Side-chain changes in a minibinder against Bacillus RNA polymerase sigma-35 factor

The binder covers a helical surface of the RNA polymerase sigma-35 factor from Bacillus, on which tyrosines, a phenylalanine and several aliphatic side chains lie among acidic and basic residues. The binder itself is an 89-residue protein of three helices. Nothing here has been measured: all structures and all effects on binding are computed predictions.

Target sequence: MAIDYVSPTLNQYKALIRKEANLYGDIRIAAVCGDYMKARDLKQEKKLMEVRIRIIEAAFVLKNKNKKEKTTA

Starting binder sequence: SPSRRNYAGLSPTEQLDMRLEDIRDEYRSMMRRQIERNLDRYKRDVRRVDAAGLGAAEKRRKKAAALKRLLDNMPGKLPFIAKLRARLN

Predicted complex (target, then binder):
């Protein structure tokens, strides 16, 4: 997994949130079907997606701070 | 959103953080609400099938159709859903 500090976009952010919501649905479906090993694997994938979402949020904040410091420095 | 109180005391960085959280929470809630409505419909369909006094084979067929409708209405195209849909056809 790569951290993108260069140019995160709002569309990339929304796409990650959409993928995480899809995993939520897949976990619920796996549980409905009684495939609990699959549900556990999907929960791990969802946790990784949550980490990526937090990383891109931090990248937005860092990008904003760098623009402000460049203007004032 | 008017649901956020007191943005005025926050730095621009803090305001950006709060706006991102608002976007994430609203979008996530909207998507999950759609998923939960689909699951509730599926559960109601299964209850109707169980209550109908059907033979085992017809009961199995109707439950598979209900599950197929659930999968067809789920957002996204993850490989797990595609494989499960294939087993139902």
């Amino acid at each position: 997994m790569a951290i993108d500090y260069v140019s995160p976009t709002l569309n990339q952010y929304k796409a990650l949130i959409r993928k995480e919501a899809n995993l939520y649905g897949d976990i619920r479906i796996a549980a409905v079907c009684g495939d609990y090993m699959k549900a556990r694997d999907l929960k791990q994938e969802k946790k990784l997606m949550e980490v990526r979402i937090r990383i891109i949020e931090a990248a937005f904040v860092l990008k904003n701070k760098n623009k402000k410091e460049k203007t004032t420095a | 959103s008017p649901s956020r109180r007191n943005y005025a005391g926050l730095s621009p960085t803090e305001q950006l953080d709060m706006r991102l959280e608002d976007i994430r929470d609203e979008y996530r809630s909207m998507m999950r609400r759609q998923i939960e409505r689909n699951l509730d419909r599926y559960k109601r369909d299964v209850r109707r099938v169980d209550a109908a006094g059907l033979g085992a084979a017809e009961k199995r067929r109707k439950k598979a159709a209900a599950l197929k409708r659930l999968l067809d209405n789920m957002p996204g195209k993850l490989p797990f859903i595609a494989k499960l849909r294939a087993r139902l056809n």

In the starting design, the binder's first helix runs from target Phe60 and Val61, past Tyr13, Ile17 and Tyr24, to Val32. Its second and third helices and the loop between them lie around target Asp26, Ile29 and Cys33. Each mutant is made from, and compared with, the best design so far, called the incumbent. Changes always refer to binder positions.

1. M31Q leaves predicted binding unchanged. Methionine at this first-helix position rests against target Ala21, and glutamine, similar in length but polar, does the same. Binder Tyr27 loses its hydrogen bond to target Arg18 and binder Phe80 its contact with target Asp26, at no evident cost. The starting design remains the incumbent.

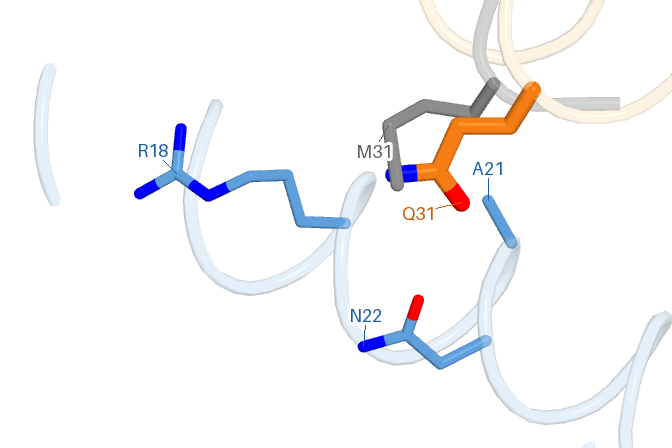
The M31Q change beside target Arg18, Ala21 and Asn22, with the old side chain in gray, the new one in orange and target residues in blue. Dashes in these pictures mark polar contacts in a single prediction; only those that persist from model to model count as bonds in the text.

2. R24I is expected to reduce affinity and is not kept. In the incumbent, this first-helix arginine lies against target Ile17 and forms a salt bridge with target Glu57, despite the nearby positive charge of target Arg54. Isoleucine cannot make that ion pair, which may account for the loss, but the mutant's placement on the target is too uncertain for its contacts to be described.

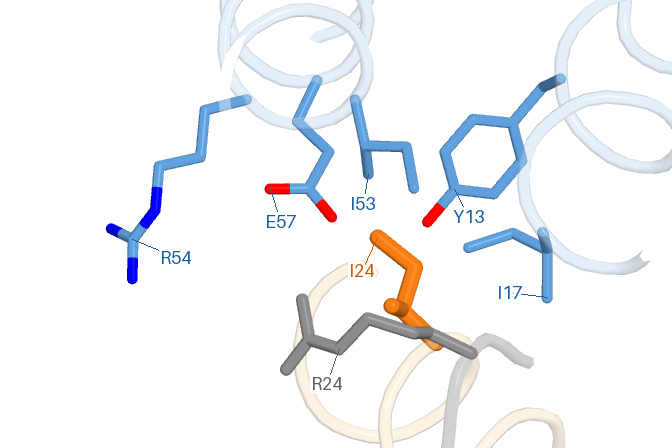
The R24I change with target Tyr13, Ile17, Ile53, Arg54 and Glu57.

3. With R32Y, predicted binding is greatly improved, and the mutant becomes the incumbent. The original first-helix arginine pairs with target Glu20 and touches Tyr24, but sits close to target Lys46. Tyrosine engages Glu20 through a hydrogen bond instead and packs against target Glu20, Ala21 and Tyr24. Broader packing and the removal of one repulsion plausibly outweigh the lost salt bridge, although binder Arg28 now approaches Lys46. Elsewhere, binder Tyr27 and Met31 gain contacts with target Lys14 and Arg18, respectively, while binder Leu78 and Phe80 lose theirs with target Asn22 and Asp26.

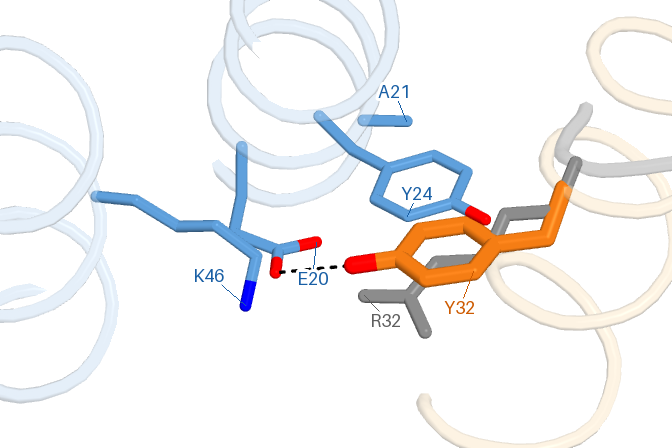
The R32Y change with target Glu20, Ala21, Tyr24 and Lys46.

4. Y42I is computed to be strongly unfavorable, so the incumbent stands. The tyrosine, late in the first helix, reaches target Val32, whereas the shorter isoleucine makes no consistent contact with the target. Binder Tyr32 also loses its packing against target Glu20, and binder Leu78 and Ile81 part from target Asp26, although binder Leu16 gains target Phe60. The spread of these losses suggests that the ring helps to seat the binder as a whole.

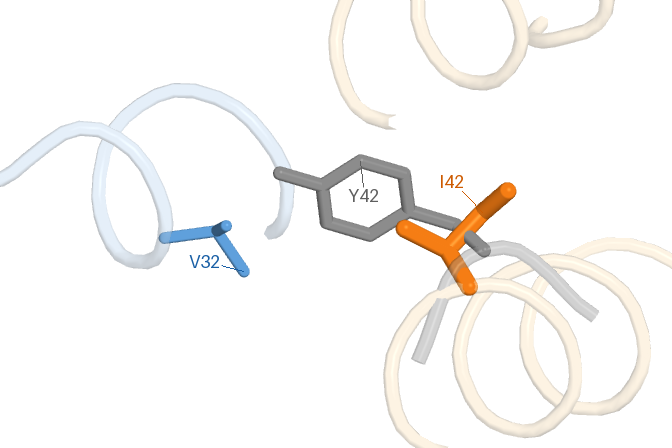
The Y42I change with target Val32.

5. E21R is expected to enhance affinity and is carried forward alongside R32Y. Both glutamate and arginine at this first-helix position only graze target Tyr13, so the direct contacts do not explain the gain. The one new contact, between binder Leu16 and target Phe60, could reflect an indirect effect of the charge reversal on how the helix sits.

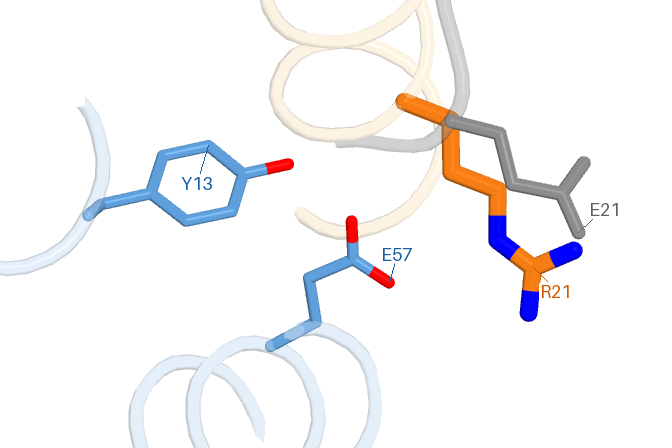
The E21R change with target Tyr13 and Glu57.

6. Predicted binding is reduced by L70K, which is set aside. Leucine and lysine at this second-helix position each make only marginal contact with target Ile29. The binder nevertheless shifts on the target, and its Leu16, Ile23 and Leu67 lose their contacts with target Phe60, Tyr13 and Cys33, respectively. A charge here may disturb the nonpolar packing that holds the binder's helices in place.

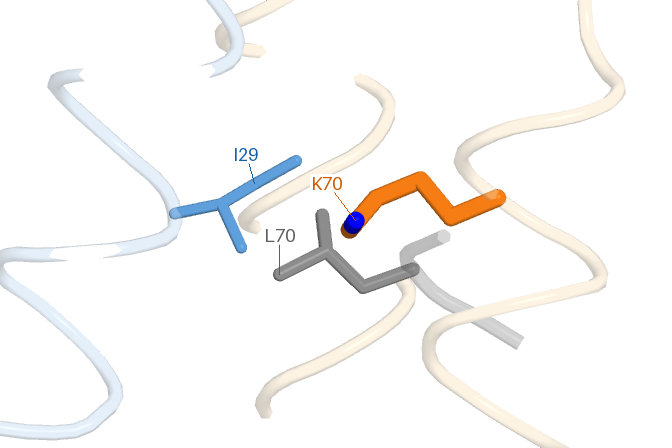
The L70K change with target Ile29.

7. L78S is computed to be favorable and joins the incumbent. Leucine in this loop lies against target Leu23 and Asp26, while serine forms a hydrogen bond to Asp26. A small hydroxyl-bearing side chain is probably a better neighbor for a carboxylate than a bulky hydrocarbon. In the adjoining third helix, binder Phe80 gains contact with target Ile29, and binder Ile81 gives up its contact with Asp26.

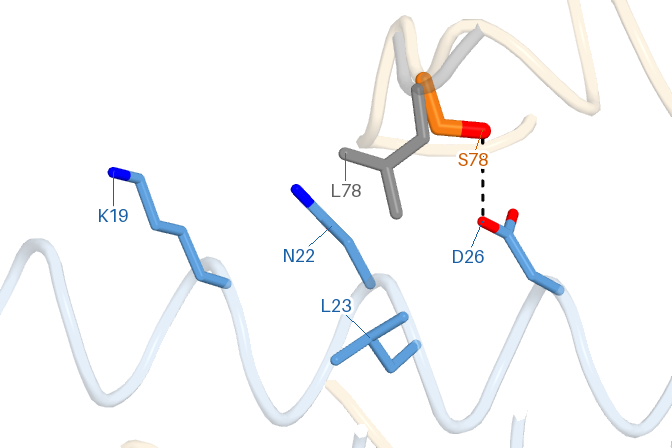
The L78S change with target Lys19, Asn22, Leu23 and Asp26.

8. L20G is expected to hurt binding, and the leucine stays. This first-helix side chain fits against target Tyr13, Glu57 and Phe60. Glycine preserves the backbone hydrogen bond to Tyr13 but none of the packing, and binder Leu16 also loses target Val61. The missing nonpolar contact is the likely cause, perhaps compounded by glycine's tendency to destabilize helices.

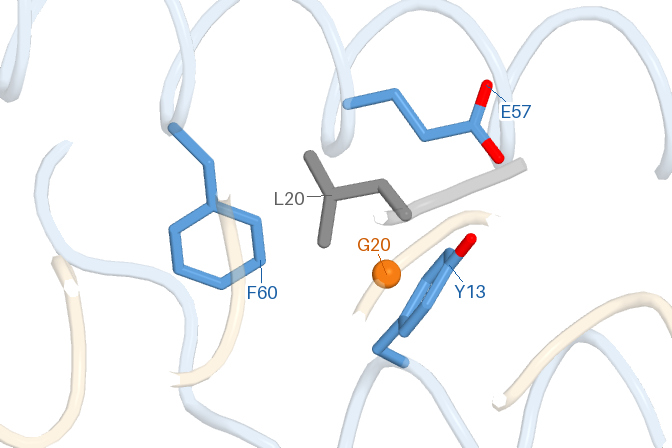
The L20G change with target Tyr13, Glu57 and Phe60.

9. T13V is computed to be neutral and is not adopted. Threonine, near the start of the first helix, rests on target Val61. Valine has much the same shape without the hydroxyl and only brushes target Val61 and Lys65, which suggests that close packing here contributes little.

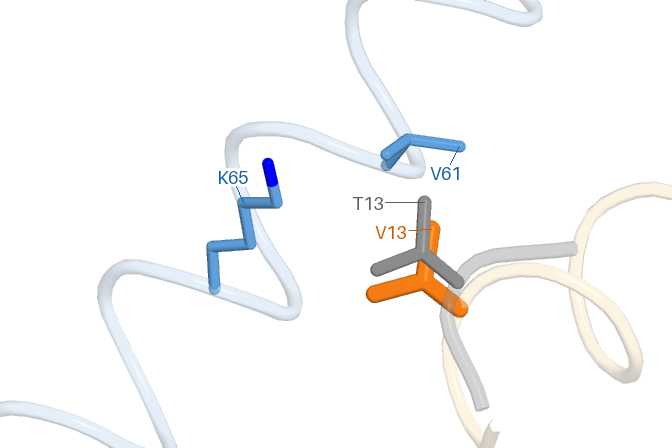
The T13V change with target Val61 and Lys65.

10. After A8S, predicted binding is unchanged, as is the incumbent. The position lies in the loop ahead of the first helix, where neither alanine nor serine maintains a contact with the target. The added hydroxyl apparently has no partner across the interface.

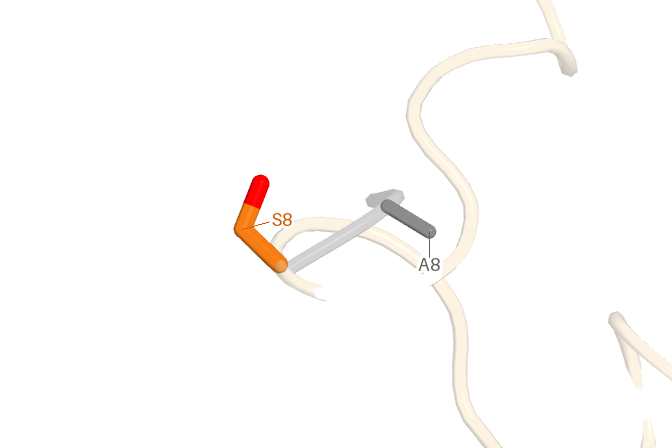
The A8S change, with the old binder superimposed on the new pose and no target residue near enough to be drawn.

11. Y27E is expected neither to help nor to hurt, so tyrosine is retained. From the middle of the first helix, it lies across target Lys14, Ile17 and Arg18 and forms a hydrogen bond to Arg18. Glutamate keeps the packing against Ile17 and Arg18 and makes a salt bridge with the latter, while binder Ile23 picks up the contact with Lys14. The new ion pair may compensate for the lost ring, or the position may simply contribute little.

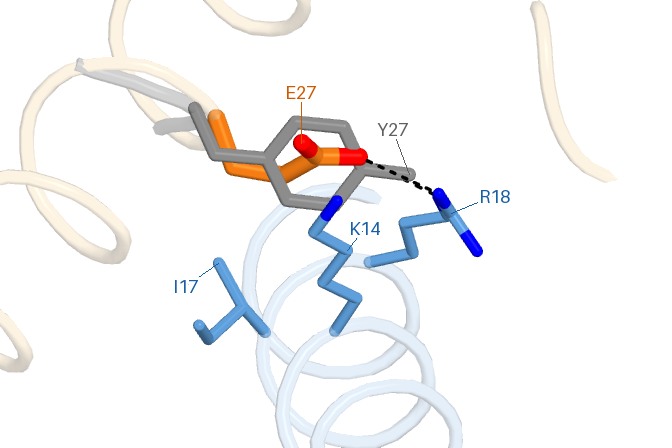
The Y27E change with target Lys14, Ile17 and Arg18.

12. T13Q has no appreciable effect on predicted affinity and is not kept. The longer glutamine preserves threonine's contact with target Val61 and also reaches target Lys65. At this edge of the interface, the extra contact is probably too exposed to solvent to add much.

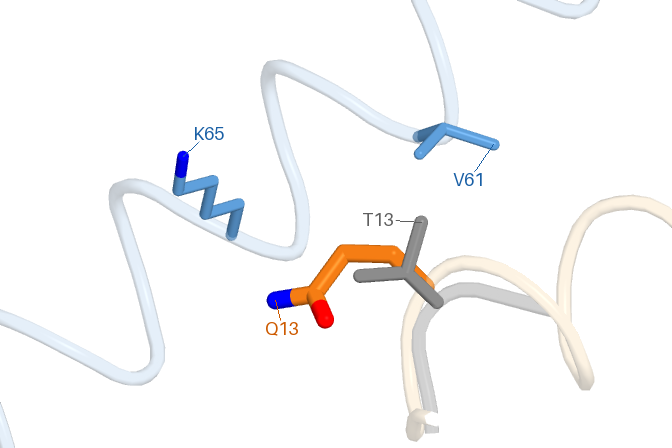
The T13Q change with target Val61 and Lys65.

13. The L67F mutant is predicted to bind about as well as the incumbent and does not replace it. Leucine in the second helix touches target Cys33, and phenylalanine extends that contact to target Ile29 and Val32. This nonpolar patch accommodates the larger ring, but the contacts do not show why the added packing brings no gain.

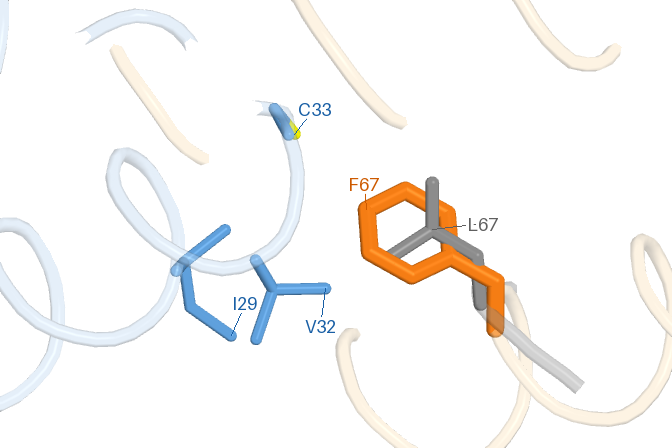
The L67F change with target Ile29, Val32 and Cys33.

14. P75S leaves predicted binding where it was, and proline remains. Both residues, in the loop between the second and third helices, sit at the limit of contact with target Asn22. The serine forms no hydrogen bond to the target, and the rigidity of proline appears to be dispensable.

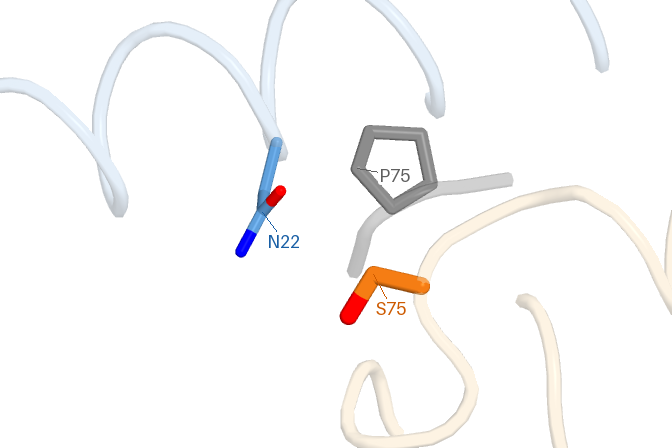
The P75S change with target Asn22.

15. E36F is computed to be unfavorable and is dropped. The first-helix glutamate forms a hydrogen bond with target Tyr24 and a salt bridge with target Arg28. Phenylalanine lies against Tyr24 but supplies neither polar interaction. Its packing, even with a new contact between binder Arg28 and target Ile17, seems insufficient to replace them.

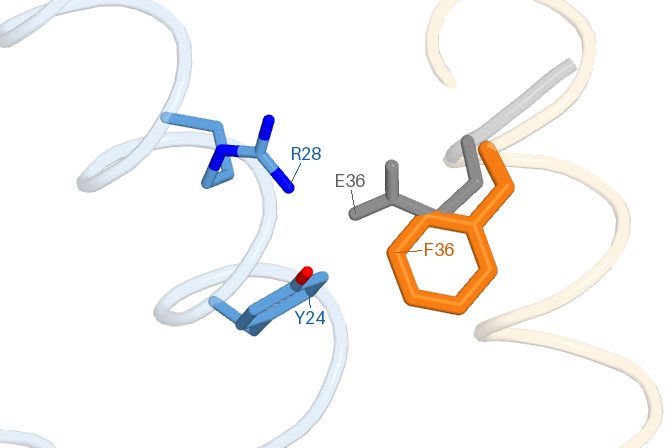
The E36F change with target Tyr24 and Arg28.

16. T13L is not expected to alter affinity, and the incumbent stands. Leucine exchanges threonine's contact with target Val61 for contacts with target Asn64 and Lys65. These polar neighbors presumably offer a larger hydrophobic side chain little advantage.

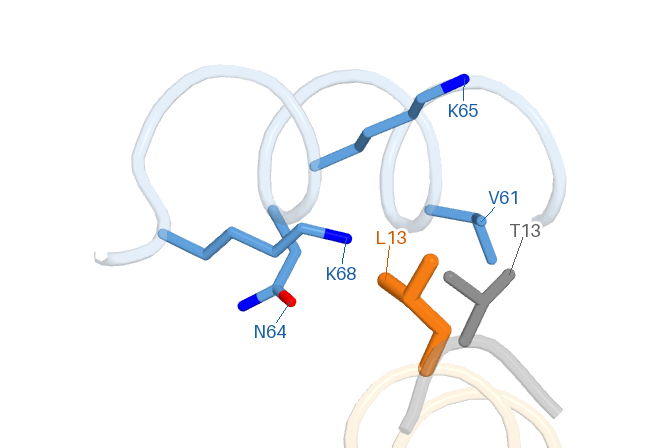
The T13L change with target Val61, Asn64, Lys65 and Lys68.

17. Predicted binding is unchanged by T13I, which is not carried forward. Isoleucine touches target Lys65 in place of Val61, and binder Tyr27 loses its hydrogen bond to target Arg18. With threonine, valine, glutamine, leucine and isoleucine all faring alike, binder position 13 appears tolerant of both size and polarity.

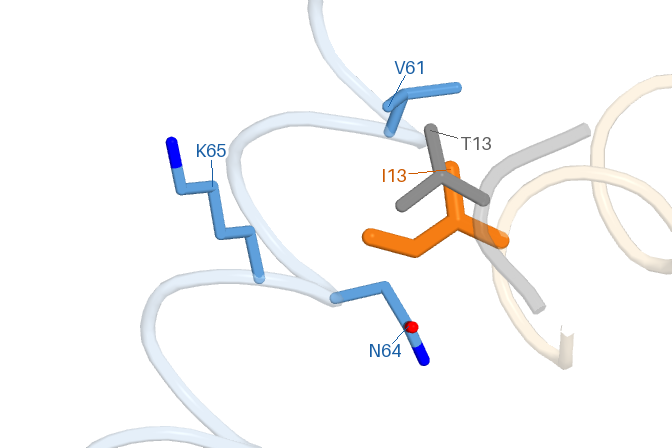
The T13I change with target Val61, Asn64 and Lys65.

18. Y27R is computed to be neutral and leaves the incumbent in place. Arginine keeps the contact with target Lys14, but loses tyrosine's packing against target Ile17 and Arg18 as well as its hydrogen bond. It also brings a positive charge close to both Lys14 and Arg18, so the contacts alone would suggest a penalty. Since tyrosine, glutamate and arginine give similar outcomes, the simplest inference is that binder position 27 bears little of the interaction.

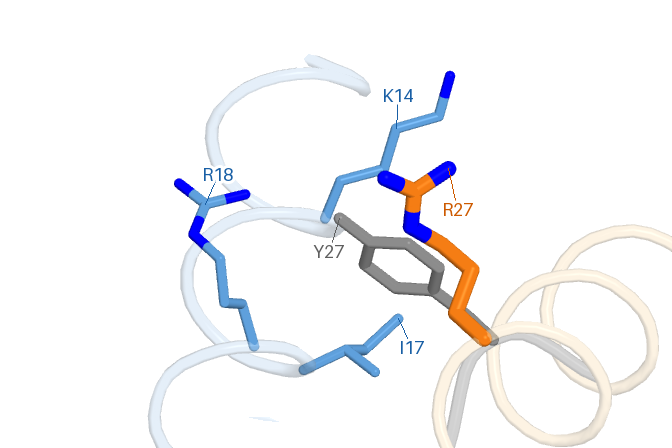
The Y27R change with target Lys14, Ile17 and Arg18.

The best design overall is mutant 7, which combines E21R, R32Y and L78S. Its predicted binding is greatly improved over that of the starting design, and its interface is modelled with confidence.

Final binder sequence: SPSRRNYAGLSPTEQLDMRLRDIRDEYRSMMYRQIERNLDRYKRDVRRVDAAGLGAAEKRRKKAAALKRLLDNMPGKSPFIAKLRARLN

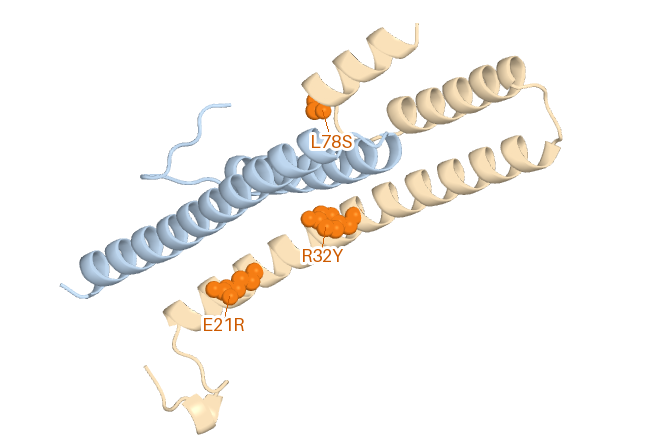
The whole final complex, with the target in pale blue, the binder in pale orange and the side chains that differ from the start as orange spheres.

Against this target, the predictions favor a long helix that combines substantial packing side chains with well-placed charges. The packing positions are binder Leu20, against target Tyr13 and Phe60; binder Tyr42, which reaches target Val32; and binder Tyr32, which covers target Ala21 and Tyr24 while forming a hydrogen bond to target Glu20. The charged positions are binder Arg24, opposite target Glu57, and binder Glu36, opposite target Arg28 and Tyr24. In the binder's loop, a small hydrogen-bonding residue at position 78 is preferred to leucine beside target Asp26. Two binder positions matter despite making little direct contact: arginine is favored over glutamate at 21, and leucine over lysine at 70.

The predictions disfavor replacing the salt-bridging residues at binder positions 24 and 36 with hydrophobic ones, shortening the side chains at 20 and 42, and placing a positive charge at 70. Binder positions 8, 13, 27, 31, 67 and 75 tolerate the changes tried, but added contacts among them bring no predicted benefit. What the predictions favor most is a side chain matched in reach and chemistry to its part of the surface, as tyrosine is at binder position 32.